# Nanobody swaps against a Bacteroidota DUF493 protein

The starting design is a 123-residue nanobody (VHH) with no reliably predicted position on its target, a DUF493 domain-containing protein from Bacteroidota. All structures and binding outcomes here are computed, with no measured affinities behind them.

Starting design: QVQLQESGGGLVQPGGSLRLSCAASGFTVSDYWMNWVRQAPGEGREWVSSITPGEGNIYYADSVKGRFTIARDNVKNTLYLLMDSLKSDDTAVYYCARLRVTNSPHPGIRNSWGQGTQVTVSS

Target: MLSDEVKERLRQRLDQVHEWPSVYMFKFILEPDADRLEAVTALFPPEAERLRKYSTSGKYLSLTFTEVMMSAGDVVERYDRASAIPGLIVL

Here is the predicted structure of the unmutated complex.
């Protein structure tokens, strides 16, 4: 879970760079694991567009979830929930 | 100039149908994420539906699934929202939007919005 201070800084940076609503791309790198993959996928509604790509060796998995996001706060909340899943690299 | 112009709104009874149109100029609708967003009186904006570039994946908010259909006519460069089984909760101004894709290696377009078209569902 992210601290309130970290969440507020993220929200401010997102607002400085983006306008809302936006089509937002959430990108993650992880080592493949069925439970981890299920946990991160469950954070996103069915209407989020999904793309999976394995590294050449198969050791790493790249996940992209693309979704219309209505605010920076909604984006930060999604990253906060993702922070509870061990082994995710957020891009 | 990028422009979007919505039409087709109106007053309809519950259970009725409407077709909204969004005529686009200054860009090709099939090259972009195209969206319908609505705003009810006194409320924030609510995403309704999207169609993605190219062959187009289609997405709907849960509140409209099975009742609304997004469509794109590439010859007329026009986006549609076909609304069926309308409810009072669907009363809103409906906007056509080309939304910027963020956190992407291919950024850089700004959001473009139409003026909106009013849909009113009342008995």
């Amino acid at each position: 879970m992210l601290s309130d201070e970290v969440k507020e800084r993220l929200r401010q940076r997102l607002d400085q760079v983006h306008e809302w609503p936006s089509v937002y791309m959430f990108k993650f790198i992880l080592e493949p694991d069925a439970d981890r993959l299920e946990a991160v996928t469950a954070l996103f509604p069915p209407e989020a567009e999904r793309l999976r790509k394995y590294s050449t060796s198969g050791k790493y998995l790249s996940l992209t979830f693309t979704e219309v996001m209505m605010s920076a706060g909604d984006v930060v909340e999604r990253y906060d929930r993702a922070s509870a899943i061990p082994g995710l690299i957020v891009l | 100039q990028v422009q979007l112009q919505e039409s087709g709104g109106g007053l309809v009874q519950p259970g009725g149908s409407l077709r909204l149109s969004c005529a686009a100029s200054g860009f090709t609708v099939s090259d972009y994420w195209m969206n319908w967003v609505r705003q009810a009186p006194g409320e924030g904006r609510e995403w309704v539906s999207s169609i993605t570039p190219g062959e187009g994946n289609i997405y709907y908010a849960d509140s409209v699934k099975g009742r609304f259909t997004i469509a794109r006519d590439n010859v007329k460069n026009t986006l549609y929202l076909l609304m069926d089984s309308l409810k009072s909760d669907d009363t809103a101004v409906y906007y056509c939007a080309r939304l910027r894709v963020t956190n992407s290696p291919h950024p850089g377009i700004r959001n473009s919005w139409g003026q909106g078209t009013q849909v009113t569902v009342s008995s």

Numbering runs sequentially along each chain, without an antibody scheme. Each mutant carries one binder swap and is compared with the baseline, the best design so far. Only improvements are carried forward.

## 1. Y59K

Binder Tyr59, in CDR2, has no dependable contacts in the starting model. Y59K is predicted to give a better binder and becomes the baseline. Lys59 lies against target Glu47 and Glu49, hydrogen-bonding to the backbone of the first and forming a salt bridge with the second. Positive charge probably suits this acidic patch.

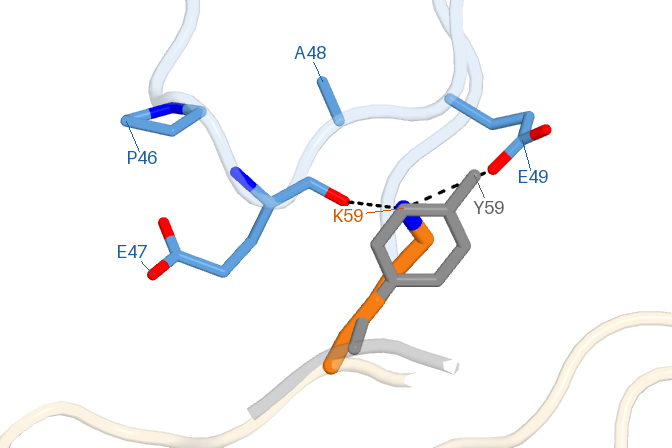
Y59K, with the old side chain in gray, the new one in orange and target residues, including Glu47 and Glu49, in blue. Here and below, any dashes link polar atoms that lie close in one sampled model; the text follows the consensus of the predictions, so the two can differ.

## 2. W33I

Binder Trp33, in CDR1, rests on target Val23, Glu49, Thr66 and Val68. The modelled interface with W33I is worse than the baseline's. The binder's placement becomes uncertain, perhaps because isoleucine cannot cover the surface that the broad indole spans.

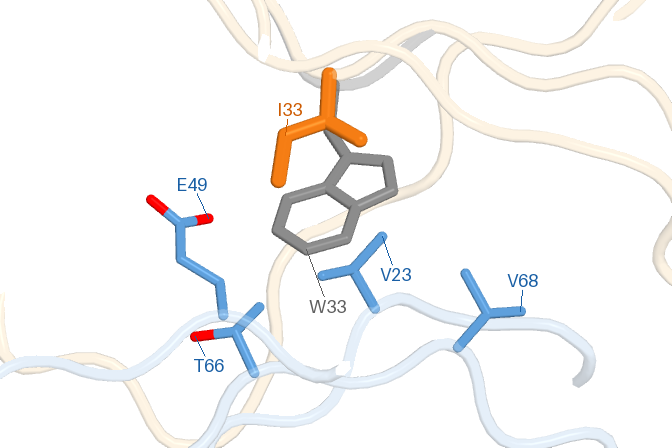
W33I beside target Val23, Glu49, Thr66 and Val68.

## 3. T102E

Binder Thr102, in CDR3, touches target His18 and Tyr24 and hydrogen-bonds to the Val23 backbone. T102E brings essentially no change in predicted binding. Glu102 adds a hydrogen bond to target His18 and backbone pairing with Met25, and both it and binder Leu99 reach target Ser22. The cost of partly burying a charge may offset these gains.

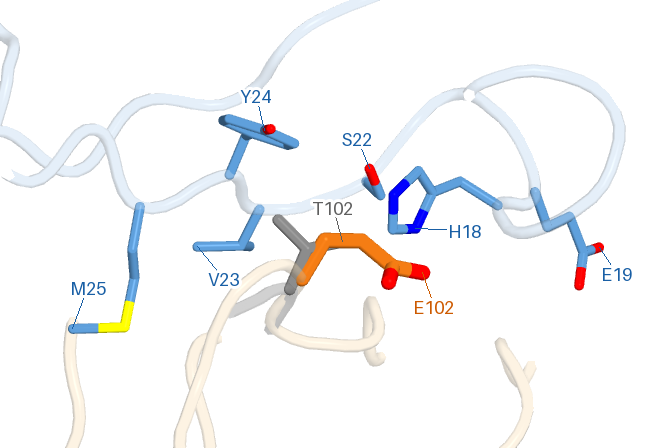
T102E with target His18 and Ser22 through Met25.

## 4. L99Q

Binder Leu99, in CDR3, sits against target Pro21 and Val68. With L99Q, the nanobody is expected to bind far more poorly than the baseline. It has no settled position, suggesting that a polar amide is ill suited to this nonpolar patch.

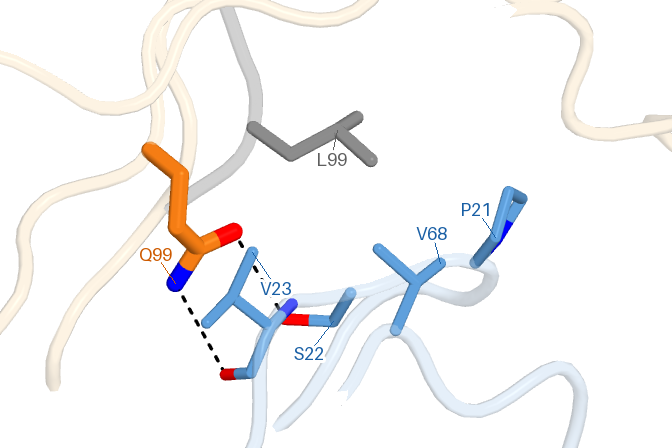
L99Q near target Pro21 and Val68.

## 5. T102Y

This swap puts an aromatic ring at binder Thr102, next to target His18 and Tyr24. The prediction for T102Y is a neutral change. Tyr102 adds contact with target Ser22 and hydrogen bonds to the Glu19 and Met25 backbones. Binder Ser104 gains target Met25 while binder Leu99 loses target Val68, so gains and losses may cancel.

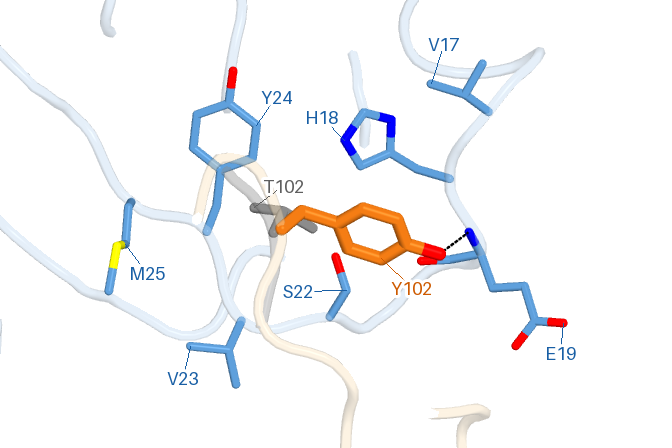
T102Y among target His18, Glu19, Tyr24 and Met25.

## 6. T102M

A flexible, nonpolar chain replaces binder Thr102 against target His18 and Tyr24. The computed interface with T102M is about equal to the baseline's. Met102 adds packing with target Ser22 and Val23 and backbone pairing with Met25. Binder Asn103 and Ser104 gain target Leu91 and Met25, respectively, but binder Leu99 again leaves target Val68, possibly evening things out.

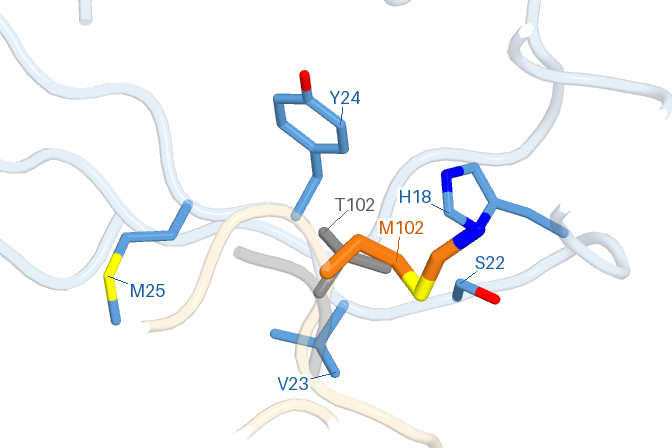
T102M alongside target His18 and Ser22 through Met25.

## 7. T52F

Binder Thr52, in CDR2, only grazes target Glu49. T52F is a large predicted regression from the baseline. No dependable complex emerges. The ring may be too bulky here, though the contacts alone do not explain the drop.

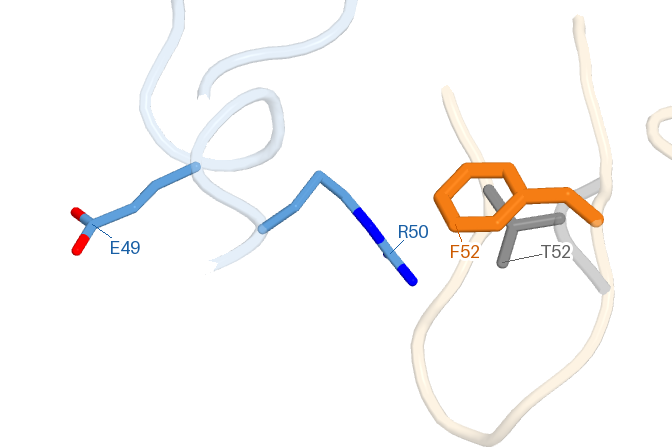
T52F near target Glu49 and Arg50.

## 8. N103F

Binder Asn103, in CDR3, hydrogen-bonds to the backbone of target Met25. The N103F mutant is expected to bind on par with the baseline. Phe103 leans on target Met25 and Lys27, and this packing plausibly makes up for the lost bond.

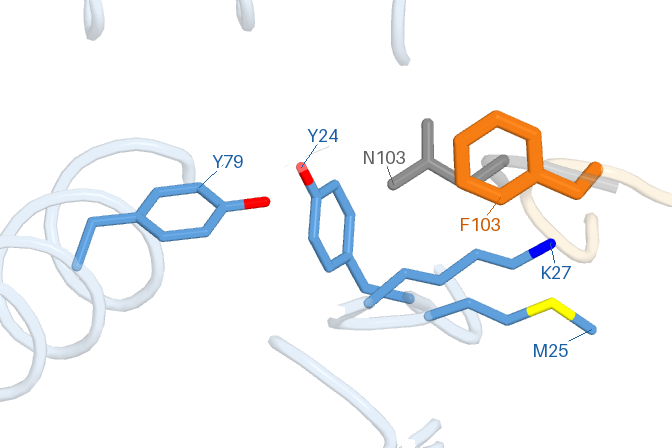
N103F beside target Met25 and Lys27.

## 9. N103E

An acid now replaces binder Asn103, the partner of the target's Met25 backbone. N103E is modelled as a neutral change. Glu103 forms a salt bridge with target Lys27, but the bond to Met25 goes, as does packing of binder Asn57 on target Glu49 and binder Val101 on target Met25. The trade appears even.

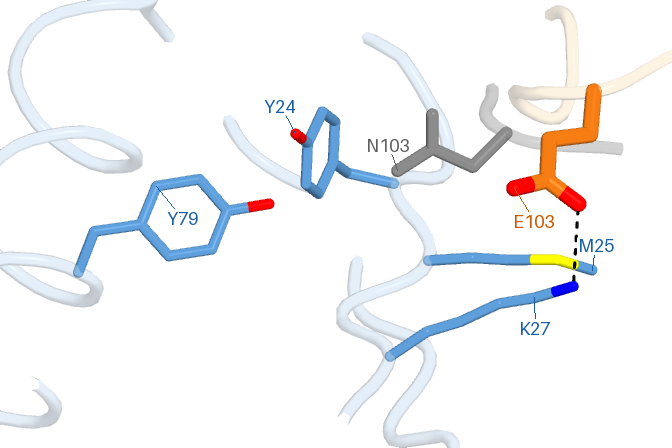
N103E beside target Met25 and Lys27.

## 10. R100T

Binder Arg100, in CDR3, hydrogen-bonds to the backbone of target Val17 and pairs its own backbone with target Val23. With R100T, the predicted interface roughly matches the baseline's. Thr100 keeps only the Val23 pairing, suggesting that the main chain does the important work here.

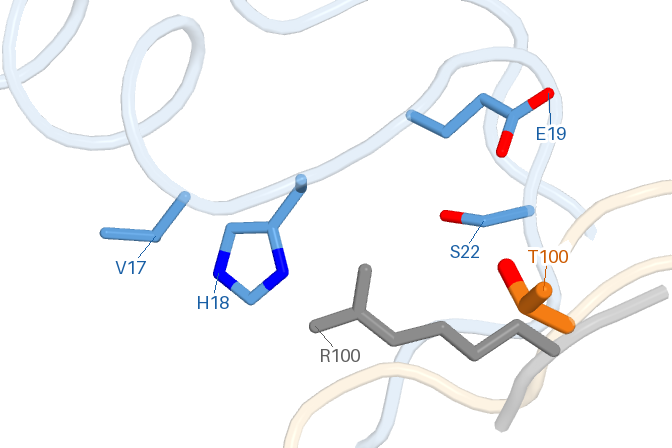
R100T with target Val17, His18, Glu19 and Ser22.

## 11. N111F

Binder Asn111, in CDR3, hydrogen-bonds to target Glu19 and the Pro21 backbone. N111F marks a steep fall in computed binding. The binder can no longer be placed reliably, probably because phenylalanine adds bulk and has no side-chain hydrogen bonds to offer.

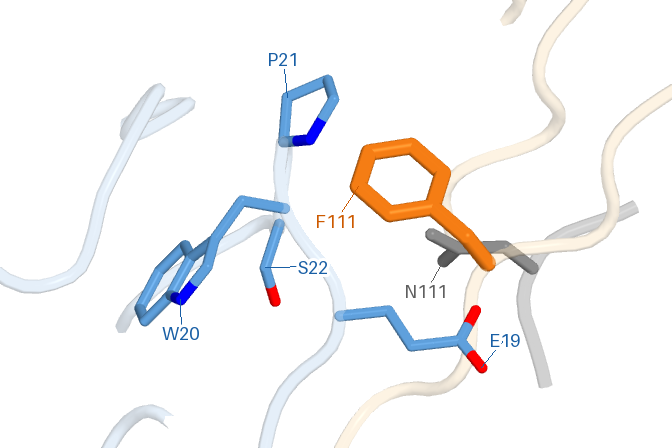
N111F next to target Glu19 through Ser22.

## 12. N57D

Binder Asn57, in CDR2, touches and hydrogen-bonds to target Glu49. N57D is expected to make a far poorer binder than the baseline. The model finds no convincing arrangement. Aspartate is nearly the same size as asparagine, so repulsion from target Glu49 is the likely cause.

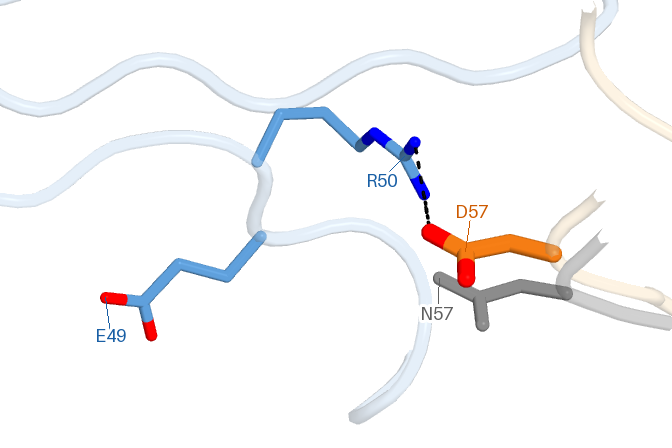
N57D near target Glu49 and Arg50.

## 13. L99N

A small amide replaces binder Leu99, which lies on target Pro21 and Val68. The prediction for L99N is a much worse binder. As with glutamine, the placement becomes uncertain, supporting the inference that this spot needs a nonpolar side chain.

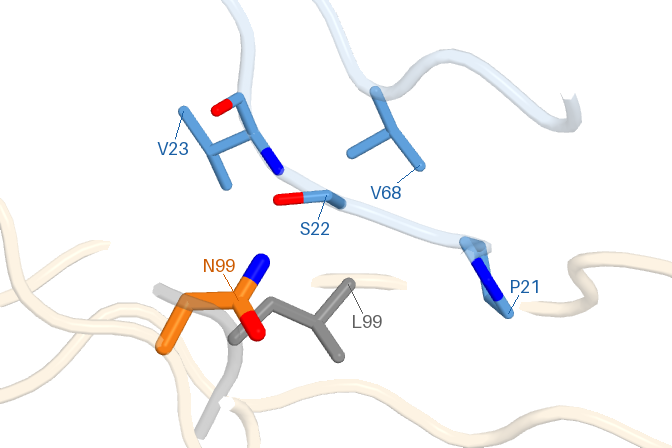
L99N near target Pro21 and Val68.

## 14. S104F

Binder Ser104, in CDR3, makes only glancing contact with target Met25. The modelled interface with S104F is about level with the baseline's. Phe104 reaches target Arg13, Leu14 and Tyr24, and its backbone hydrogen-bonds to that tyrosine. Why the added contacts bring no benefit is unclear.

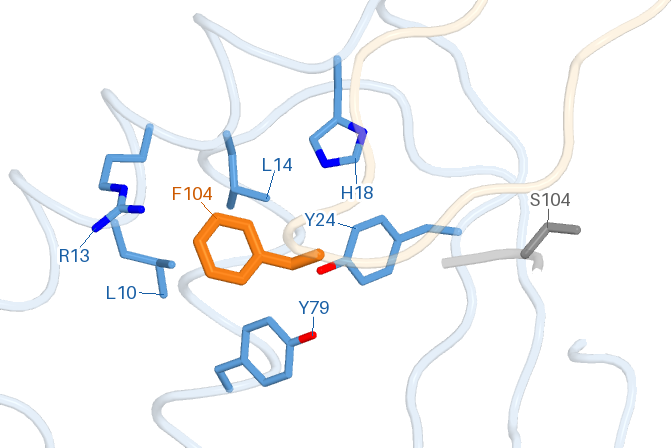
S104F, with the old binder laid onto the new pose, near target Arg13, Leu14 and Tyr24.

## 15. T102I

Binder Thr102, against target His18 and Tyr24, keeps its branched shape but loses its hydroxyl. T102I is a large predicted improvement and becomes the baseline.

Ile102 nestles among target His18, Trp20, Ser22 and Tyr24 and pairs with the Val23 and Met25 backbones. Binder Leu99, Asn103 and Ser104 gain target Ser22, Leu91 and Met25, respectively, while binder Asn111 loses its bond to target Glu19. Glutamate, tyrosine and methionine also pair with target Met25, so that bond alone is an unlikely explanation. Only isoleucine reaches target Trp20, suggesting that the site favors a side chain that is both nonpolar and β-branched.

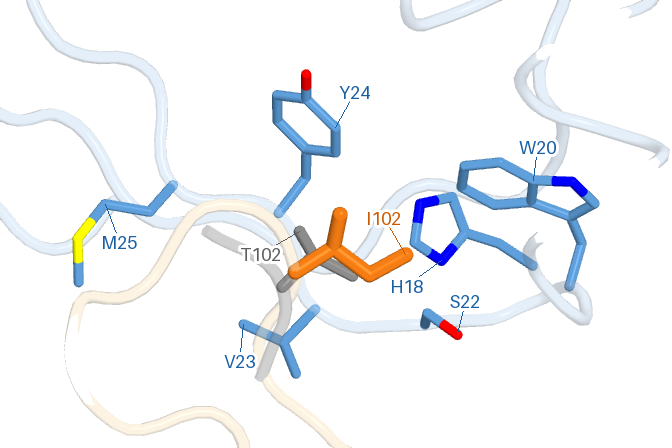
T102I among target His18, Trp20, Ser22 and Tyr24.

## 16. V101A

Binder Val101, in CDR3, covers target Val23 and Met25. With V101A, the nanobody is expected to bind far more weakly than the baseline. Ala101 scarcely reaches target Val23. Binder Leu99 also loses target Ser22, and binder Asn103 loses target Tyr24 and Lys27, so valine probably helps seat the surrounding loop.

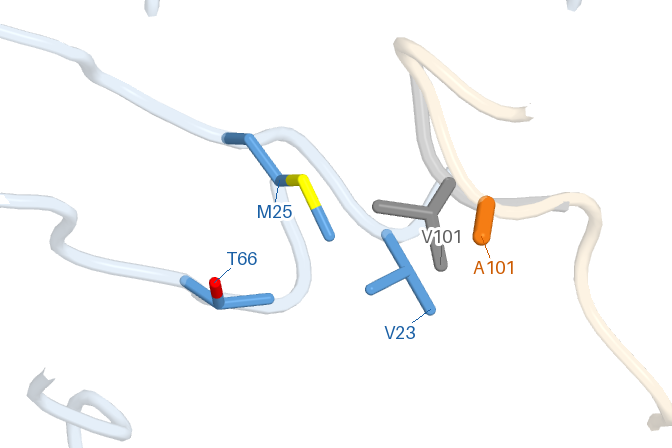
V101A beside target Val23, Met25 and Thr66.

## 17. I58T

Binder Ile58, in CDR2, has no consistent contact with the target. I58T is predicted to give a better binder and becomes the baseline. Thr58 has no lasting target partner either, so the contacts do not explain the gain.

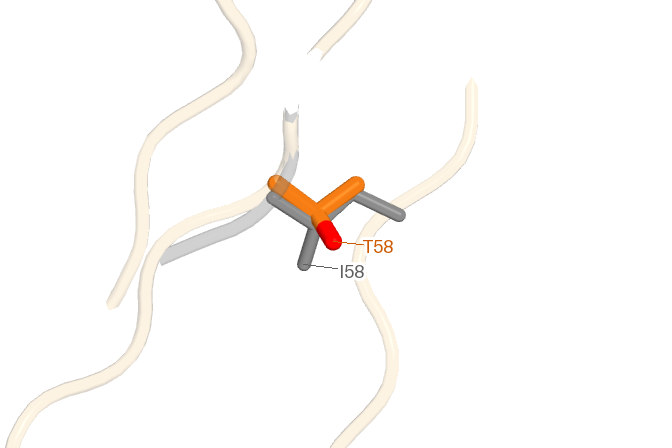
I58T, with no target residue close enough to draw.

## The best design

The best design is I58T+Y59K+T102I, predicted to bind far better than the start and with a confidently modelled interface.

Final sequence: QVQLQESGGGLVQPGGSLRLSCAASGFTVSDYWMNWVRQAPGEGREWVSSITPGEGNTKYADSVKGRFTIARDNVKNTLYLLMDSLKSDDTAVYYCARLRVINSPHPGIRNSWGQGTQVTVSS

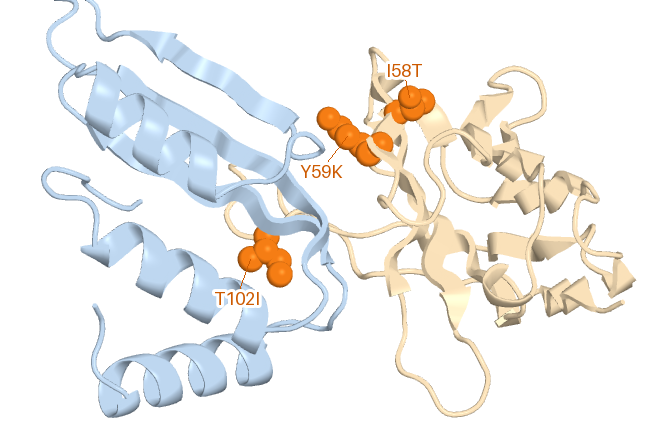
The final complex, with the target pale blue, the binder pale orange and the side chains of I58T+Y59K+T102I as orange spheres.

## What this target wants

The predictions favor a CDR3 that pairs its backbone with the target strand at Val23 and Met25 and supports it with nonpolar side chains: binder Leu99, Val101 and the β-branched Ile102. They also favor a broad aromatic at binder position 33 and a small hydrogen-bonding residue at 111. Facing target Glu47 and Glu49, they favor a neutral hydrogen-bond donor at binder position 57 and a positive charge at 59. Threonine is preferred to isoleucine at 58, for unclear reasons.

Binder positions 100, 103 and 104 tolerate the swaps tried, without predicted gain. The changes to avoid in the binder are polar amides at 99, smaller side chains at 33 or 101, bulky rings at 52 or 111, and negative charge at 57.